# Reviewing antibody edits against a dioxygenase beta subunit

The surface covered by this antibody Fv comprised a helical stretch, neighbouring strands and several loops, mixing aromatic side chains with arginines. It belonged to the beta subunit of an aromatic-ring-hydroxylating dioxygenase from Pseudomonadota. All structures and binding outcomes here were computed rather than measured.

Target sequence: MSEITPEVMAQLDALQLEYMDALGRKDMDAWLATFDAEGAYVCKTLEAEERGLGIAFILDDCHDRLKDRVQFVTRVWAGTFQDYQPRHFAQRVSCQSVGEDLIEMRSNFSVMFTRSDTQKTEVFAAGQYVDLITLGKEKPLFRSKTAITDAPLMAHYMAYPI

Starting Fv: VH: EVQLVESGPGLVKPSETLSLTCTVSRFSSGGVIWTWIRQPPGKGLEWIGGISSSGYTLYSSWAKSRVTISVDTSKNQFSLKLSSVTAADTAVYYCARAAVDFLESEYGFDLWGQGTLVTVSS VL: DIQMTQSPSSLSASVGDRVTITCQSIKSNTAIVVGWYQQKPGKAPKLLIYEASNLQSGVPSRFSGSGSGTDFTLTISSLQPEDFATYYCAGFSLSLPIWTFGQGTKVEIK

Predicted structure:
């Protein structure tokens, strides 16, 4: 079992920063670019995960679905009466090699949001990312990102990915 | 108060294109999907598809090959074209507003037109 | 697409009865938001309940909704003469995004 080097850890952290920064800028093309050609994005509750309910809020299980997500956010969801500014924070908890050039990274996350109508900043969601990351030749990319939210019921539904 | 009114021919011949227009008294700036729903006589409701104010279209799986939905914001209208109709396409056609508000968690068809019957017959 | 199955397809009840209608999403691995609609003959449907349990403005409090995940319920606590109608659930998937109606439940006078 080989250890993940500090250089690789820095690359993993840089990937997560790219992901979070893309969403903070509402740059959905930059968000898509953090995934590899077989990328997937899943968002579900901790309750659904623990009970094996097989239900997700978002299930973008292939790259074409990620492309559709970009269109939904930018063409369908954007411009709601109560738009908001998301702000993502995450801290890596662990990472380990799980295959050739494949790393599982777990991170605690929180997403703050500021409503355009009230100008108040609140917590949108908190939970854990479970990410599969390919190292690749140039830079690491997400093979999958699973966002597991702690709340069993969402007070708000997401327009932007978590 | 926003109002929706369907208009178009009530009779369409088989194999032709069914064409309907919904006139909206005032378009919303966002947060809605302008929607077509149909109901065959004596049957249930069937969602066809919709269009955002930016022109992005959504279709049910059965509609993708036969349906085109379009919007003309200058006329406060959105339209339905259903190609190659058969008797199975005889239905009351509704236009409806689908409210979509993530922060208020409001999702649903909160405004409906009165509906228009379209009969497919030779 | 999501499949929404309502049960029962019809029922007969008397004024004052408690009526329960269920709606289940099947063949779906995405979470759905459910709304309930009432339709009287010759009329357009009317939204009763949005997001499974929130009562639309102007709808009597005898209507209530519950459920999450794949199973949802509309309850009329004390049926009134004006409640004899056909009721539909509609599921909305935030992931796809699409709407799908259940097949409807006709509530008839006994």
């Amino acid at each position: 079992m080989s250890e993940i080097t500090p250089e690789v850890m820095a690359q993993l952290d840089a990937l997560q920063l790219e992901y979070m920064d893309a969403l903070g800028r509402k740059d959905m093309d930059a968000w898509l670019a953090t995934f590899d050609a077989e990328g997937a994005y899943v968002c579900k509750t901790l309750e659904a995960e623990e009970r094996g309910l097989g239900i997700a809020f978002i299930l973008d299980d292939c790259h074409d679905r990620l492309k559709d997500r970009v269109q939904f956010v930018t063409r369908v969801w954007a411009g709601t009466f109560q738009d908001y500014q998301p702000r993502h924070f995450a801290q890596r908890v662990s990472c380990q090699s799980v295959g050739e050039d494949l790393i599982e990274m777990r991170s605690n996350f929180s997403v703050m949001f500021t409503r355009s109508d009230t100008q108040k900043t609140e917590v949108f969601a908190a939970g854990q990312y479970v990410d599969l990351i390919t190292l690749g030749k140039e830079k690491p990319l997400f093979r999958s990102k699973t966002a597991i939210t702690d709340a069993p019921l969402m007070a708000h539904y997401m327009a932007y990915p978590i | 108060e926003v109002q929706l009114v369907e208009s178009g021919p009530g009779l369409v011949k088989p194999s032709e294109t069914l064409s309907l227009t919904c006139t909206v008294s005032r378009f919303s700036s966002g947060g809605v999907i302008w929607t077509w729903i149909r109901q065959p006589p004596g049957k249930g409701l069937e969602w066809i598809g919709g269009i955002s104010s930016s022109g992005y279209t959504l279709y049910s799986s059965w509609a993708k090959s036969r349906v085109t939905i379009s919007v003309d914001t200058s006329k406060n209208q959105f339209s339905l074209k259903l190609s190659s109709v058969t008797a199975a396409d005889t239905a009351v056609y509704y236009c409806a507003r689908a409210a979509v508000d993530f922060l208020e968690s409001e999702y649903g068809f909160d405004l409906w037109g009165q509906g228009t019957l379209v009969t497919v017959s030779s | 697409d999501i499949q929404m199955t309502q049960s029962p397809s019809s029922l007969s009840a008397s004024v004052g009865d408690r009526v329960t209608i269920t709606c289940q999403s099947i063949k779906s691995n995405t979470a759905i938001v459910v709304g309930w609609y009432q339709q009287k003959p010759g009329k357009a449907p009317k939204l009763l309940i949005y997001e499974a349990s929130n009562l639309q403005s102007g709808v009597p409090s005898r209507f209530s909704g519950s459920g999450s995940g794949t199973d949802f319920t509309l309850t009329i606590s004390s049926l009134q003469p004006e409640d004899f109608a056909t009721y539909y659930c509609a599921g909305f998937s935030l992931s796809l995004p699409i709407w799908t109606f259940g097949q409807g439940t006709k509530v008839e006078i006994k």

Numbering ran sequentially along each chain. Binder residues are marked VH or VL, and unmarked residues belong to the target. Each candidate was made from, and compared with, the best design so far, called the template.

## VL p.Asn29Ser

Relative to the template, VL p.Asn29Ser seemed to leave predicted complex formation unaffected, and it was not kept. In CDR-L1, the asparagine had made a backbone-to-backbone hydrogen bond with Ala56 and rested against Leu59. Serine preserved the bond but lost the Leu59 contact, apparently at little cost.

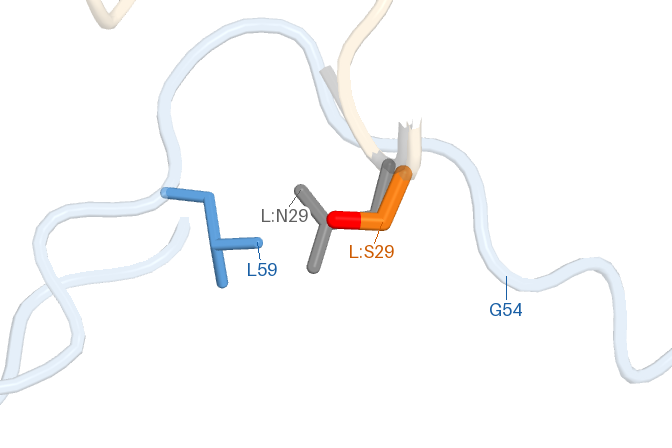
VL p.Asn29Ser near Gly54 and Leu59, with the old side chain gray, the new one orange and target residues blue. Here and below, any dashes link polar atoms that lie close in one sampled model; some don't hold up in repeat predictions, and the text doesn't count them.

## VH p.Ser52Trp

VH p.Ser52Trp was flagged as probably looser than the template in the model, and was dropped. This CDR-H2 serine had hydrogen-bonded to the backbone of helical Arg75. Tryptophan lay against Val76 and Trp77 instead, and that nonpolar contact apparently did not repay the lost bond.

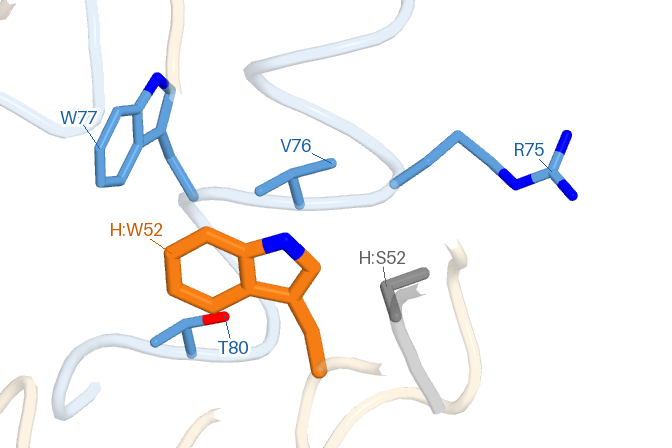
VH p.Ser52Trp beside Arg75, Val76 and Trp77.

## VH p.Phe102Trp

With VH p.Phe102Trp swapped in, the Fv was predicted to bind just like the template, which stayed. The CDR-H3 phenylalanine had touched Trp77, Thr80, Tyr157, Met158 and Ala159, with a backbone hydrogen bond to Tyr157. Tryptophan lost that bond and settled among Phe81, Tyr84, Phe113 and Tyr157, suggesting an even trade between hydrophobic settings.

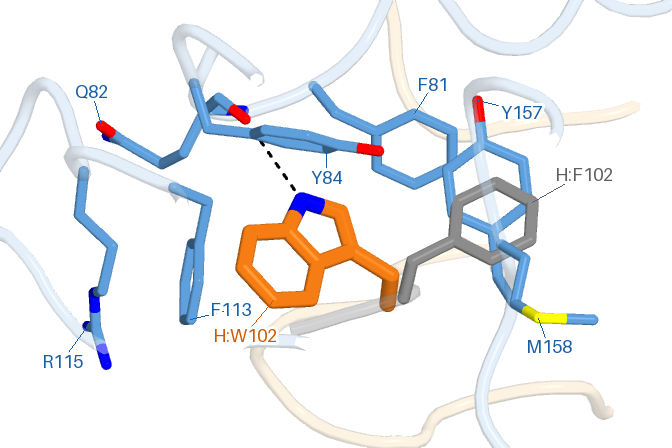
VH p.Phe102Trp among Phe81, Tyr84, Phe113 and Tyr157.

## VH p.Tyr56Val

Modeling suggested that, upon VH p.Tyr56Val, the binder lost a great deal of affinity, and the edit was rejected. The CDR-H2 tyrosine had spanned Gln71, Phe72, Arg75 and Val76 along the helix. Valine reached only the last two, and the VH Ser52 bond to Arg75 disappeared. The broad ring probably both covered the helix and steadied its own loop.

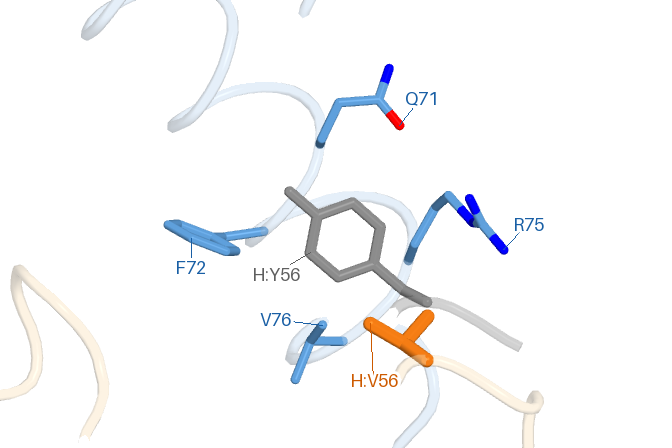
VH p.Tyr56Val against Gln71, Phe72, Arg75 and Val76.

## VH p.Glu104Met

If tested, VH p.Glu104Met was expected to come out far behind the template, so it was discarded. The CDR-H3 glutamate had formed a salt bridge with Arg115 and touched Gln82. Uncharged methionine could not form such a bridge, a plausible cause, although the candidate gave no reliable pose to inspect.

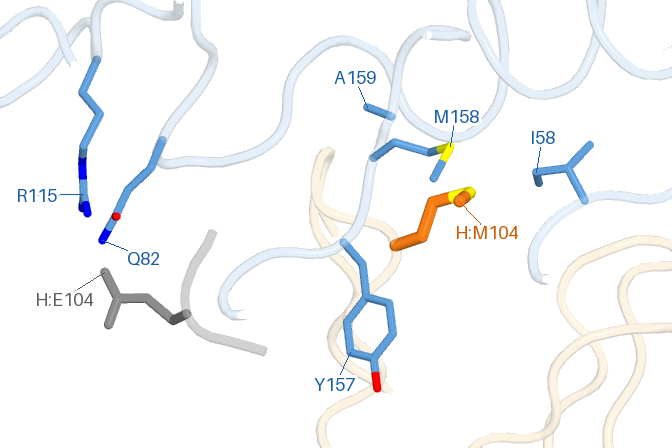
VH p.Glu104Met, laid onto the earlier design's pose, near Gln82 and Arg115.

## VL p.Asn29Lys

VL p.Asn29Lys appeared to favor complex formation in the prediction, and this candidate became the template. Like asparagine, lysine bonded to Ala56 through its backbone and leaned on Leu59. Its longer aliphatic stem may have suited the leucine, but the unchanged contacts did not explain the gain.

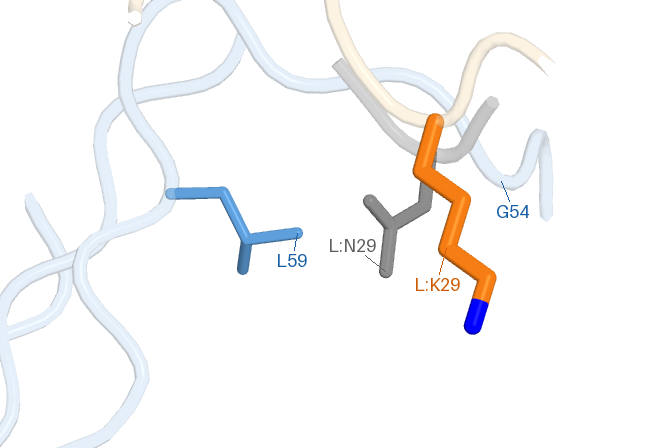
VL p.Asn29Lys near Gly54 and Leu59.

## VH p.Asp101Gln

The model flagged VH p.Asp101Gln as probably much looser than the template, and it was set aside. The aspartate had only grazed Phe81 and Gln82, yet with glutamine the complex could not be placed confidently. Such slight contact did not account for the loss; the short acidic side chain may have helped shape CDR-H3.

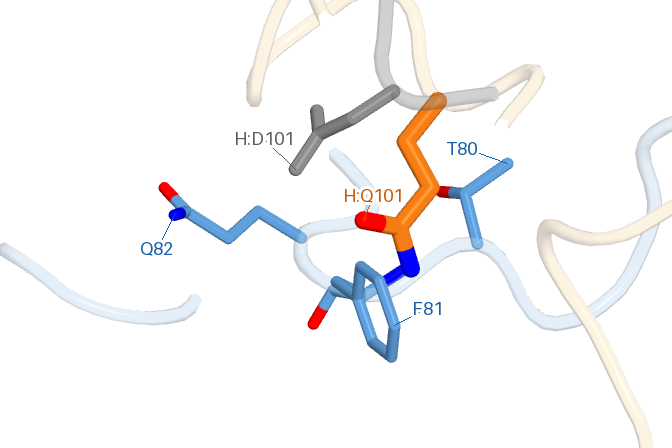
VH p.Asp101Gln, laid onto the earlier design's pose, near Phe81 and Gln82.

## VL p.Pro97Phe

Swapping in VL p.Pro97Phe produced a stronger predicted binder, which became the template. In CDR-L3, proline had touched Phe72 and Trp77, whereas phenylalanine lay against Arg69 and Phe72, both good partners for an aromatic ring.

Other contacts shifted too. VH Ser29 and VH Gly31 gained hydrogen bonds to the backbones of Gly79 and Val76, respectively. VH Val100 and VL Phe92 left Trp77, and VL Ser95 lost its side-chain bond to Arg69. The benefit may therefore have come partly from reseating the Fv.

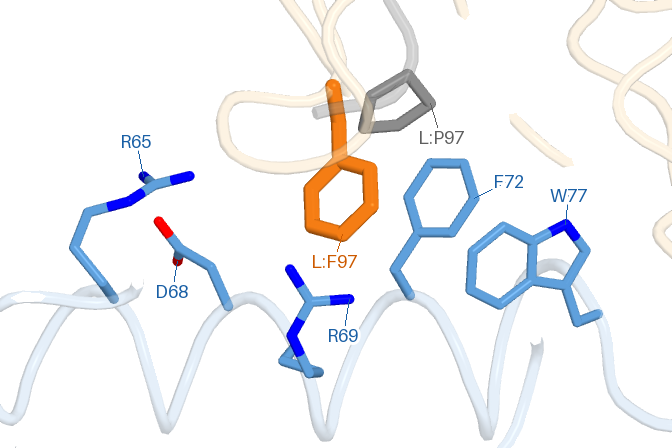
VL p.Pro97Phe among Arg69, Phe72 and Trp77.

## VH p.Tyr107Phe

Upon VH p.Tyr107Phe, the binder gained modeled affinity, and the edit was carried forward. In the template, this CDR-H3 tyrosine had rested on His156. Phenylalanine met Tyr157 instead, while VH Val100 picked up Val76. Removing a hydroxyl that made no hydrogen bond to the target may have let the ring sit more comfortably.

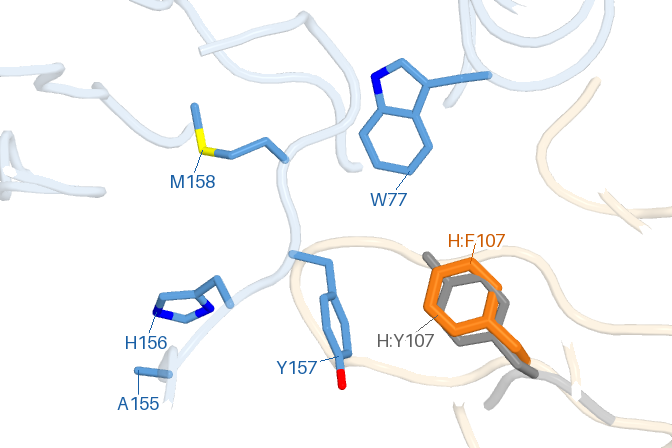
VH p.Tyr107Phe beside His156 and Tyr157.

## VL p.Ser95Thr

VL p.Ser95Thr was expected to test level with the template and was not adopted. Threonine retained the CDR-L3 serine's hydrogen bond to the Leu59 backbone and added packing against Leu59 and Arg65, but lost a backbone bond to Arg65. These changes may have cancelled.

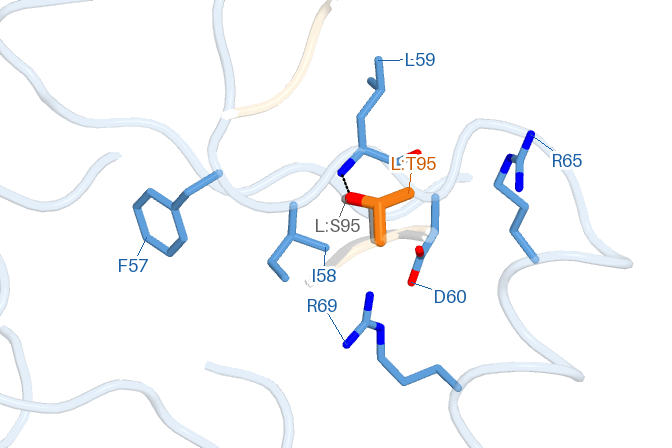
VL p.Ser95Thr near Leu59 and Arg65.

## VH p.Gly30Val

VH p.Gly30Val seemed to leave computed complex formation unchanged, so the template stood. The CDR-H1 glycine had merely brushed Val76 and Thr80, and valine made fuller contact with Thr80. Around Arg75, VH Ser54 gained a hydrogen bond while VH Ser52 lost one. There was apparently room for a modest side chain.

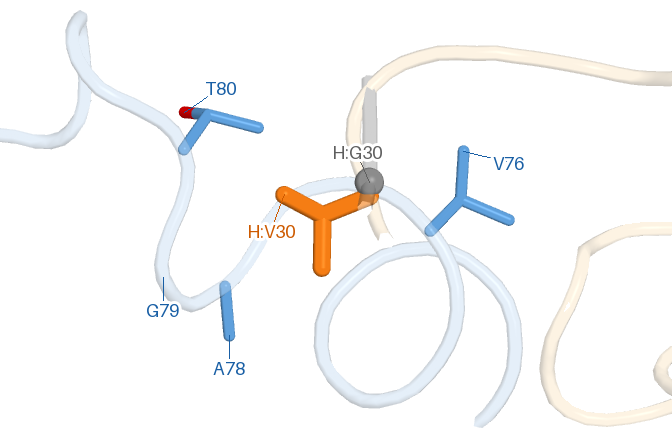
VH p.Gly30Val near Val76 and Thr80.

## VL p.Val33Phe

VL p.Val33Phe was predicted to be probably indistinguishable from the template and was left out. Both residues contacted Tyr157 from CDR-L1, but with phenylalanine present, VH Ser105 no longer did. The larger ring seemed only to redistribute contact around that tyrosine.

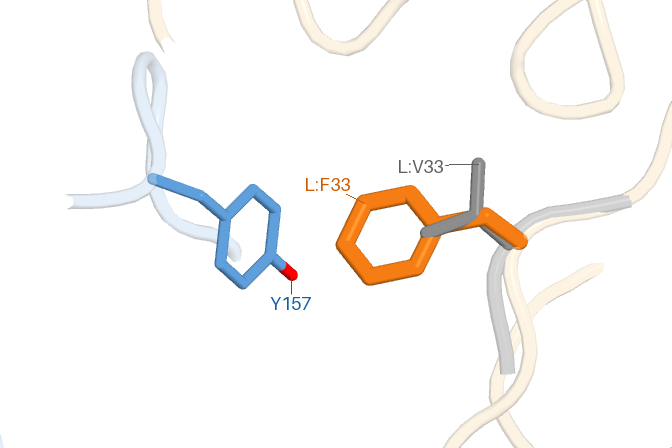
VL p.Val33Phe beside Tyr157.

## VH p.Leu103Phe

With VH p.Leu103Phe, the Fv ended up a weaker predicted binder, so leucine stayed. Both CDR-H3 residues nestled among Tyr84, Phe113, Arg115, Phe124 and His156, and both bonded to His156 through their backbone. The contacts thus offered no explanation, though a rigid ring may have fitted this pocket less well.

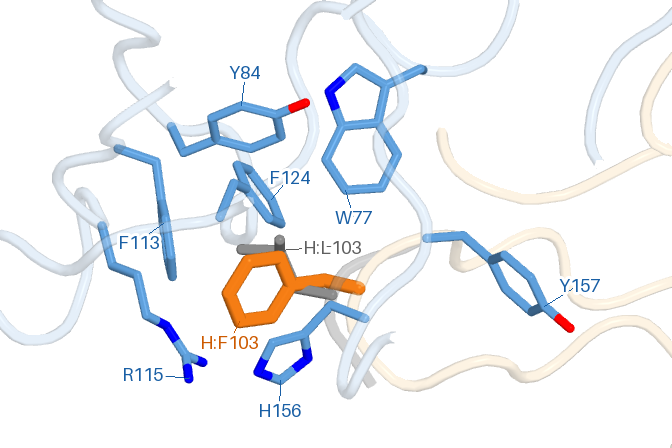
VH p.Leu103Phe among Tyr84, Phe113, Arg115, Phe124 and His156.

## VH p.Ser29Met

Modeling indicated that the binder retained its affinity upon VH p.Ser29Met, which was not taken up. By then the CDR-H1 serine only skimmed Gly79, and methionine found no consistent partner. This peripheral side chain probably contributed little.

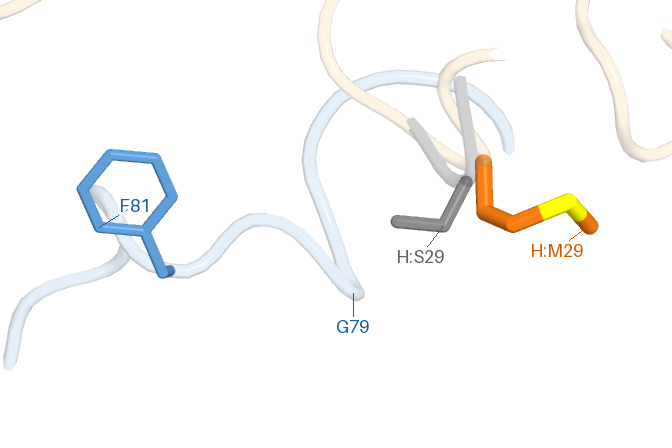
VH p.Ser29Met near Gly79 and Phe81.

## VH p.Ser54Thr

In a test, VH p.Ser54Thr was predicted to draw level with the template, which was retained. Threonine reproduced the CDR-H2 serine's hydrogen bonds, backbone to Arg75 and side chain to the Arg75 backbone. The shared hydroxyl likely made the two interchangeable.

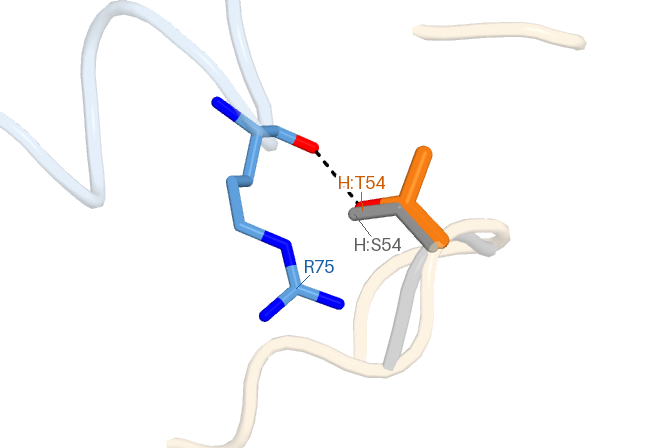
VH p.Ser54Thr beside Arg75.

## VH p.Ser52Leu

Relative to the template, VH p.Ser52Leu seemed to strongly disfavor modeled complex formation, and it was rejected. Leucine gave up the serine's bond to Arg75 and contacted Val76, Thr80 and Phe81 in a shifted pose. VH Gly31 moved its backbone bond from Val76 to Thr80, VH Ile33 left Val76, and VH Ser54 lost its backbone bond to Arg75. New contacts from VH Val100 to Phe81 and VH Leu103 to Gln82 did not compensate. Together with the tryptophan result, this suggested that a small hydroxyl suited the site better than hydrophobic bulk.

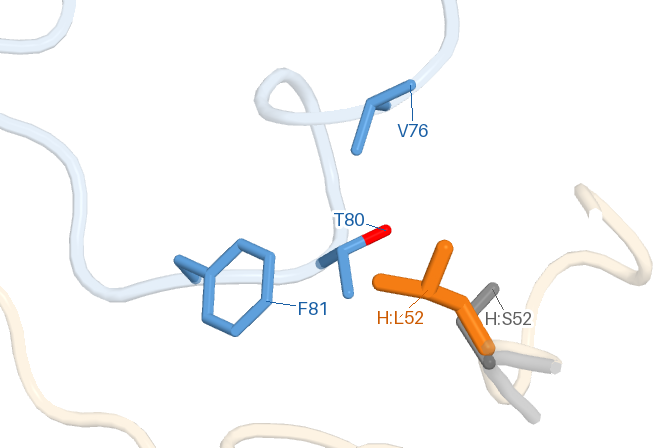
VH p.Ser52Leu near Val76, Thr80 and Phe81, with the old binder laid onto the new pose.

## VH p.Gly30Trp

VH p.Gly30Trp was flagged in the prediction as probably far looser than the template, and was dropped. Where glycine had made only glancing contact, tryptophan pressed on Gly79 and Thr80. VH Val100 lost Val76, and the backbone bond to Arg69 passed from VL Leu94 to VL Ser95. Since valine had been tolerated, the indole's bulk probably disturbed the wider fit.

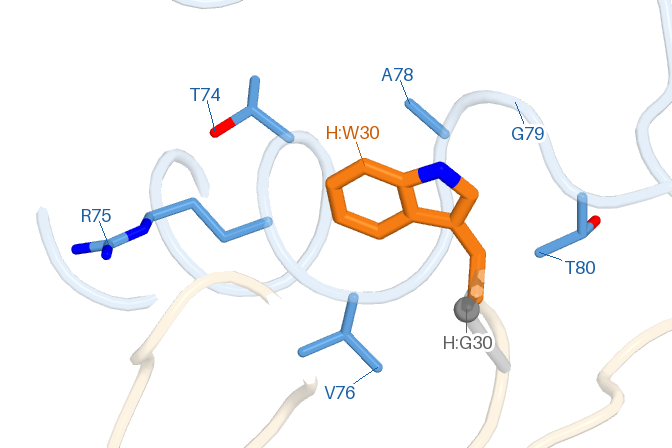
VH p.Gly30Trp beside Gly79 and Thr80.

## VH p.Tyr107Phe + VL p.Asn29Lys + p.Pro97Phe

The best design combined these edits. It was predicted to bind far better than the starting Fv, with a confidently modeled interface.

Final Fv: VH: EVQLVESGPGLVKPSETLSLTCTVSRFSSGGVIWTWIRQPPGKGLEWIGGISSSGYTLYSSWAKSRVTISVDTSKNQFSLKLSSVTAADTAVYYCARAAVDFLESEFGFDLWGQGTLVTVSS VL: DIQMTQSPSSLSASVGDRVTITCQSIKSKTAIVVGWYQQKPGKAPKLLIYEASNLQSGVPSRFSGSGSGTDFTLTISSLQPEDFATYYCAGFSLSLFIWTFGQGTKVEIK

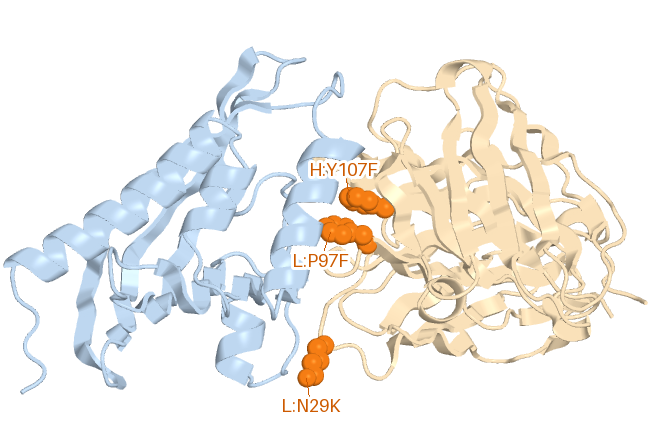
The whole final complex, with the target pale blue, the binder pale orange and side chains differing from the start as orange spheres.

On the target's helical face, the predictions favored aromatic rings at VH 56 and VL 97, covering Phe72 and its neighbours, with small hydroxyl residues at VH 52 and VH 54 bonding to Arg75. Along Ala56 to Leu59, they favored lysine at VL 29, with its backbone bond intact, and accepted serine or threonine at VL 95.

In CDR-H3, they favored aspartate at VH 101, an aromatic at VH 102, leucine at VH 103 in the Tyr84 and Phe113 pocket, glutamate at VH 104 opposite Arg115, and phenylalanine at VH 107 against Tyr157. They argued against replacing either acid with a neutral residue, shrinking VH Tyr56, enlarging VH Leu103, or putting bulky hydrophobes at VH 30 or VH 52.